The target is a BRO family protein from Endozoicomonas, possibly a single domain of it.

Target sequence: MTVFVNVENPAYGTFRLAVMSLQTGEVYYEAKPIIKALGYPDAEKVFEQLCSSGIHLQVNDEYISVIPDSDVRRLVSHSSESDARHFSQWLLKDARRSALNQMRKLNRF

Starting minibinder sequence: RANMLIDLGHGVLIFVKEESEGTLRVKVETFDDDGRLVRVTVFSIPDSELPEVVRRIEEEAREQ

Structure prediction before any mutation:
Amino acid sequence: MTVFVNVENPAYGTFRLAVMSLQTGEVYYEAKPIIKALGYPDAEKVFEQLCSSGIHLQVNDEYISVIPDSDVRRLVSHSSESDARHFSQWLLKDARRSALNQMRKLNRF
Amino acid sequence: RANMLIDLGHGVLIFVKEESEGTLRVKVETFDDDGRLVRVTVFSIPDSELPEVVRRIEEEAREQ
Repeated sequence: MTVFVNVENPAYGTFRLAVMSLQTGEVYYEAKPIIKALGYPDAEKVFEQLCSSGIHLQVNDEYISVIPDSDVRRLVSHSSESDARHFSQWLLKDARRSALNQMRKLNRF
Repeated sequence: RANMLIDLGHGVLIFVKEESEGTLRVKVETFDDDGRLVRVTVFSIPDSELPEVVRRIEEEAREQ
């Protein structure tokens, strides 16, 4: 069972998180919105170049690419956006926590 | 508002969003082995009932 949760930030927009394991709290992040938020011009090329641990998931009739924390940190380290580190802290801490909390409240795990 | 998609496997997808405070809108899509959409069910529940509703849908899906 895989659960996808949308988490919204007023400054950066909406990000989709994939909860891969309810037991461990393993979370992957949809890559394209993150790559765009970090100022990269070509999300598919950047995914191929920088997201070495990325995977593809089929969701309904949609295919999305998702990445772990290590790939997010790699994208941040190559970004020239001045607020890239602040965005990463929100994503990997607050957004992740929000997604896991929504899972716990709705699924009663 | 948070939106959630639950992929149960067995060709069953559950879409969940908040309809109002404490109330969820639930859409269940069921696909056959060819990937064709064969059933759509939409209903509203109190948010406290979601775990039991998901469990019941998952059990029905596994019995097929």

Every structure and binding outcome here came from computation, and nothing was measured.

The first variant made the change E29Y in the binder's third strand, where Glu29 only grazed target Asn60. The predicted effect on binding was negative. The variant could not be placed reliably on the target, a result that such a faint original contact did not explain.

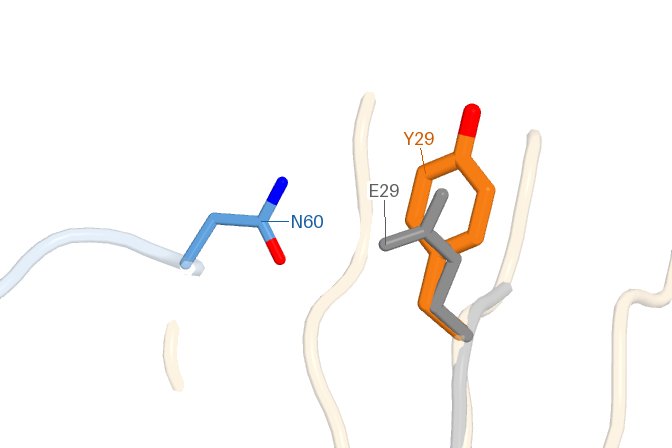
E29Y laid onto the earlier design's pose, with the old side chain in gray, the new one in orange and target Asn60 in blue. Throughout, dashed lines are the polar contacts of just the one model drawn; some don't hold up in repeat predictions, and the text doesn't count them.

E29R put a positive charge at the same site beside target Asn60. According to the structural model, it decreased binding. Again no dependable pose emerged. Both tyrosine and arginine added bulk and removed a negative charge, so either property may have mattered. The starting design stayed in place.

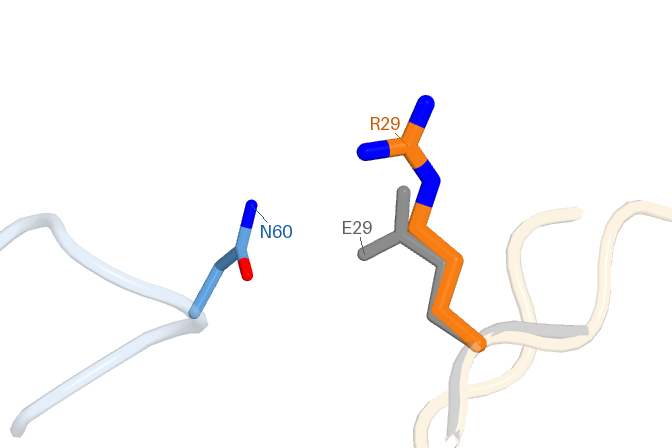
E29R laid onto the earlier design's pose, near target Asn60.

L13Y/L24F enlarged two binder leucines: Leu13 in the second strand, which rested on target Asn60, and Leu24 in the third, which brushed target Leu106. The computed verdict was neutral. Tyr13 lay against target Val59 and Asn60 and hydrogen-bonded to the latter's backbone, Phe24 skimmed target Lys105, and binder Ile6 reached target Leu106. These extra contacts brought no net benefit, and the pair was dropped.

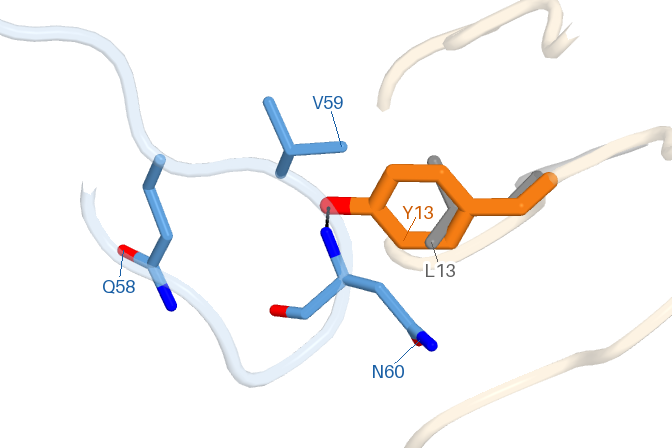
L13Y with target Gln58, Val59 and Asn60.

P51T replaced a proline in the binder's helix that leaned on target Leu106. Its predicted effect on binding was neutral. Thr51 made only a glancing contact with target Asn107, suggesting that the proline's packing was dispensable. The change was not kept.

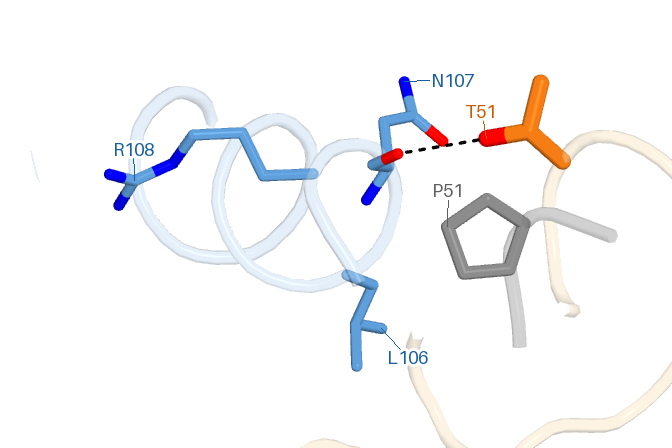
P51T with target Leu106, Asn107 and Arg108.

M4K/L50F changed Met4 in the binder's first strand, which nestled among target Val3, Gln102 and Leu106, and Leu50 in its helix, which also met Leu106. In the model, the pair weakened binding, and no reliable pose was found. Lysine may have put a charge into a largely nonpolar contact, or phenylalanine may have crowded it, but neither was tested alone.

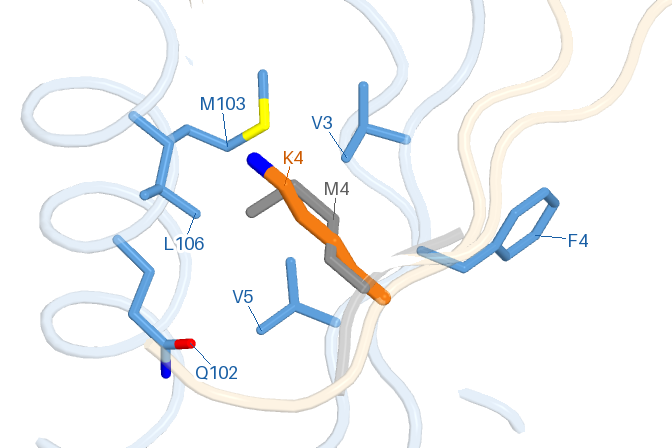
M4K laid onto the earlier design's pose, among target Val3, Gln102, Met103 and Leu106.

L5E changed a first-strand leucine that paired with the backbone of target Phe4 and packed against Phe4 and Val59. The computed verdict was a large gain. Glu5 kept the backbone pairing and traded the packing for a salt bridge to target Arg16. Binder Asp7 also gained a hydrogen bond to the backbone of target Asn60, and binder Val54 met target Leu106. With an arginine in reach, this site apparently suited an acid better than a hydrophobic group. The variant became the best design so far.

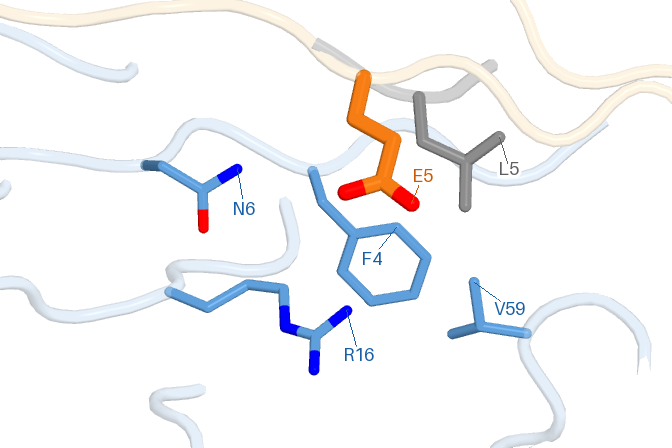
L5E with target Phe4, Asn6, Arg16 and Val59.

R1S/N3T altered the start of the same strand, where binder Arg1 and Asn3 made backbone hydrogen bonds to target Glu8 and Asn6, respectively. The predicted effect on binding was positive. Ser1 and Thr3 preserved both pairings, while binder Phe31 lost contact with target Asn60. The contacts did not account for the gain. Threonine's preference for strands may have steadied the pairing, but neither change could be credited alone. Both were carried forward.

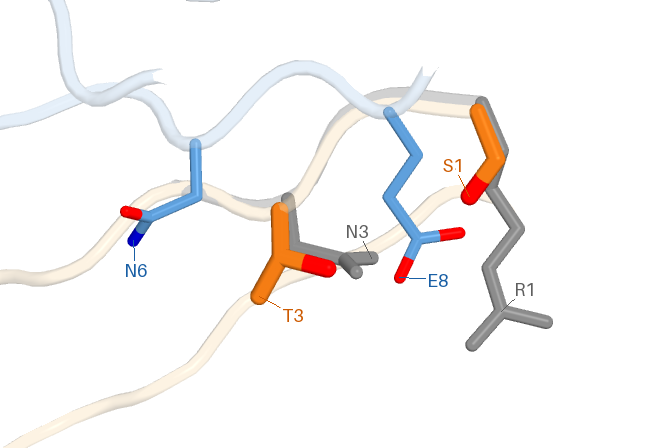
R1S/N3T with target Asn6 and Glu8.

A2V enlarged the binder alanine between those two positions, which sat against target Gln102. According to the model, binding was essentially unaffected. Val2 kept that contact and added target Val7, so there seemed to be room for valine but little reward for it. Ala2 stayed.

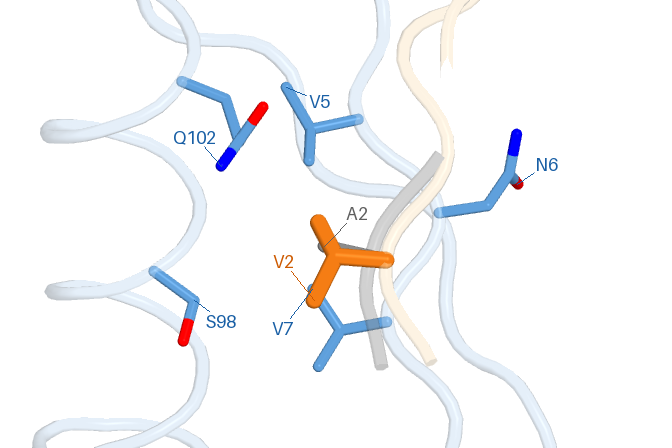
A2V with target Val5, Val7, Ser98 and Gln102.

D7Y replaced a first-strand aspartate that paired with the backbone of target Thr2 and hydrogen-bonded to that of Asn60. The computed verdict was a gain. Tyr7 held the Thr2 pairing and spread over target Phe4, Val59 and Asn60. Its ring probably gained more from covering this surface than was lost with the hydrogen bond, and it restored packing on the two residues that binder Leu5 had once touched. This variant became the best design so far.

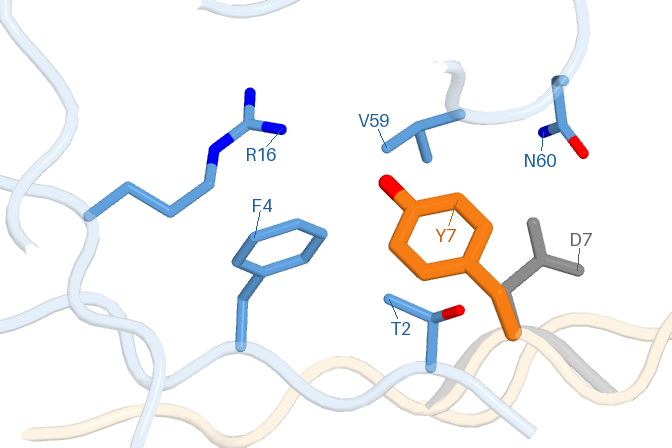
D7Y with target Thr2, Phe4, Arg16, Val59 and Asn60.

G9D added an acid at the end of the binder's first strand, where Gly9 had no lasting contact with the target. The predicted effect on binding was neutral. Asp9 found no partner either, and the change was set aside.

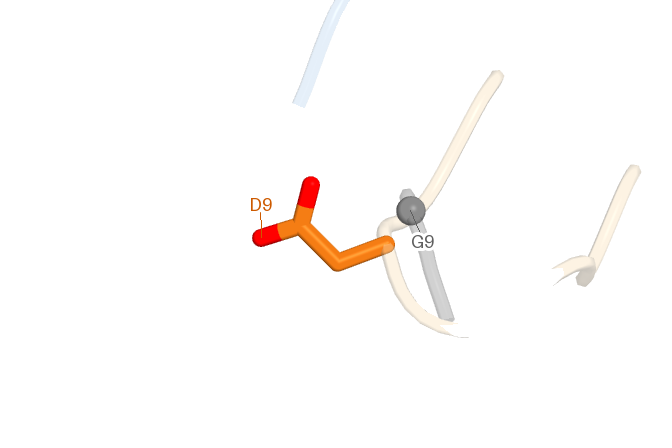
G9D, with no target residue close enough to show.

V53T made a position in the binder's helix more polar; Val53 had no regular contact with the target. The model left binding about where it was. Thr53 also stayed clear of the target. Elsewhere, binder Asp47 formed a salt bridge and a backbone hydrogen bond with target Arg108, without evident benefit, and Val53 was retained.

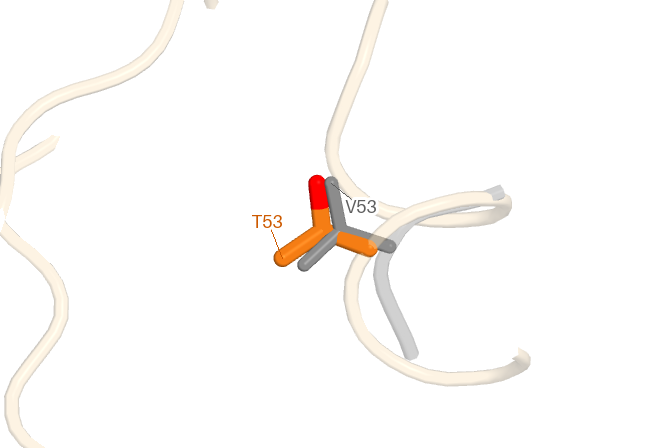
V53T, with no target residue near enough to draw.

V28A trimmed a valine in the binder's third strand that lay away from the target. The computed verdict was neutral. Ala28 was likewise out of contact, and the fold apparently tolerated the smaller side chain. It was not adopted.

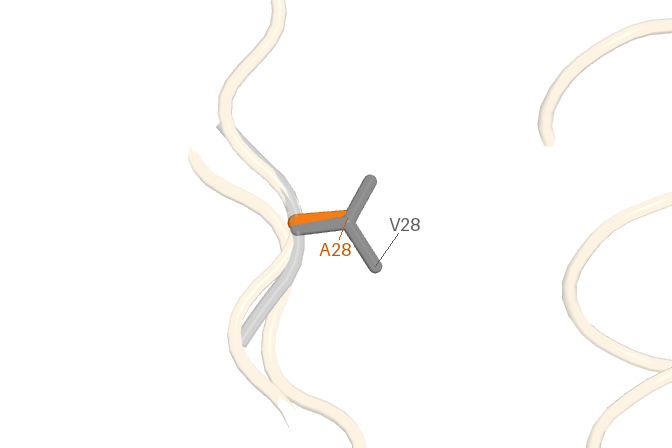
V28A, with no target residue in close range.

Y7S removed the binder ring that covered target Phe4, Val59 and Asn60. The predicted effect on binding was negative. Ser7 kept the backbone pairing with target Thr2 and hydrogen-bonded to Asn60, but the packing was gone. Serine and aspartate had now each offered a hydrogen bond here and each trailed tyrosine, supporting the inference that covering the surface mattered more. Tyr7 stayed.

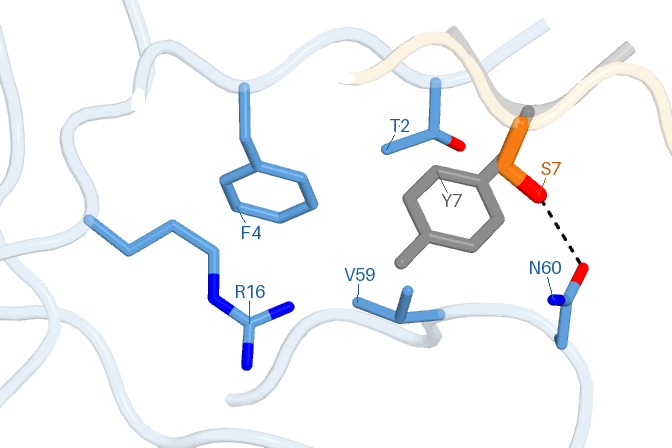
Y7S with target Thr2, Phe4, Arg16, Val59 and Asn60.

A2V was tried again, now with Tyr7 present and binder Ala2 still against target Gln102. According to the model, binding hardly changed. Val2 once more touched target Val7 and Gln102, and was not kept.

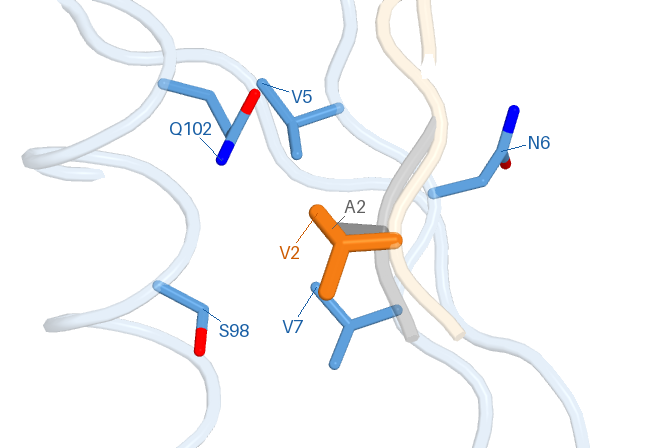
A2V in the Tyr7 design, with target Val5, Val7, Ser98 and Gln102.

A2L/L8T changed both ends of the binder's first strand, where Ala2 met target Gln102 and Leu8 lay on target Met1. The computed verdict was a large loss. Leu2 contacted target Val7 and Ser98 instead of Gln102, while Thr8 scarcely reached Met1. Binder Leu50 also lost target Lys105. New hydrogen bonds from binder Thr3 and Tyr7 to target Asn6 and Arg16, respectively, did not compensate, nor did binder Pro51 meeting target Phe109. Leucine may have been too large at position 2, or the packing on Met1 may have been important; the paired changes left this open.

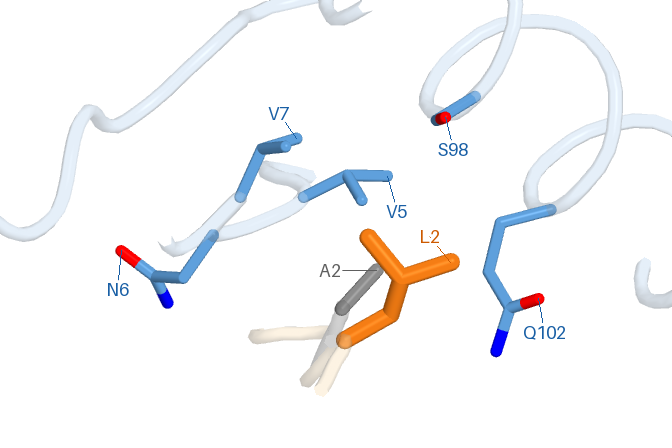
A2L with target Val5, Val7, Ser98 and Gln102.

A2V/E21P combined a change at binder Ala2, against target Gln102, with one at Glu21, a binder loop residue with no persistent target contact. The predicted effect on binding was neutral. Val2 again touched target Val7 and Gln102, Pro21 stayed off the interface, and binder Asp47 formed a salt bridge to target Arg108. As before, these additions seemed to count for little, and the pair was dropped.

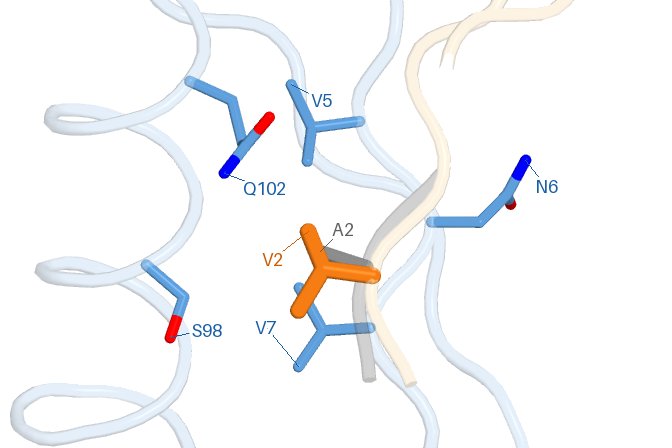
A2V from the A2V/E21P variant, with target Val5, Val7, Ser98 and Gln102.

The best design overall carried R1S/N3T/L5E/D7Y. It was predicted to bind far better than the starting design, with a confidently modelled interface.

Final sequence: SATMEIYLGHGVLIFVKEESEGTLRVKVETFDDDGRLVRVTVFSIPDSELPEVVRRIEEEAREQ

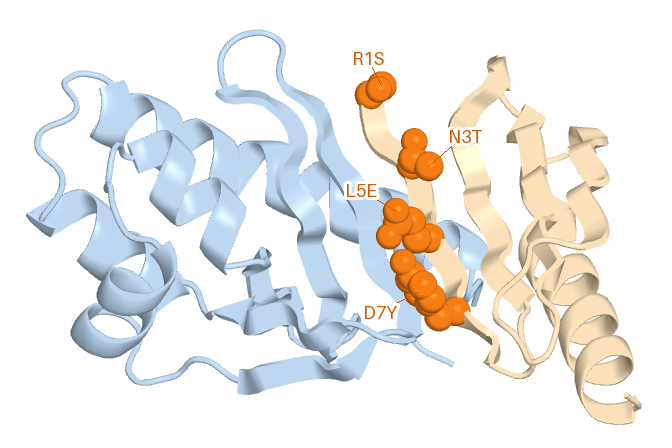
The final complex, with the target in pale blue, the binder in pale orange and the side chains that differ from the start as orange spheres.

The predictions favored a binder whose first strand paired with the target's, with binder positions 1, 3, 5 and 7 making backbone hydrogen bonds to target Glu8, Asn6, Phe4 and Thr2, respectively. Ser1 and Thr3 were favored as a pair, and Ser1 made a further hydrogen bond to Glu8 in the final model. Position 5 preferred glutamate to leucine, although its partner varied: it bridged to target Arg16 when introduced but hydrogen-bonded to Asn6 in the final model. Position 7 preferred an aromatic ring over target Phe4, Val59 and Asn60.

The intervening positions supplied nonpolar packing. Alanine or valine suited position 2 beside target Gln102, while binder Met4, Ile6 and Leu8 together covered target Met1, Val3, Gln102 and Leu106. From the helix, binder Leu50, Pro51 and Val54 closed around target Leu106, though Pro51 was replaceable.

The predictions argued against a small polar residue at binder position 7, tyrosine or arginine at position 29, and the combinations M4K/L50F and A2L/L8T. Changes away from the interface and added contacts with target Arg108 brought no predicted advantage; every retained change lay on the pairing strand.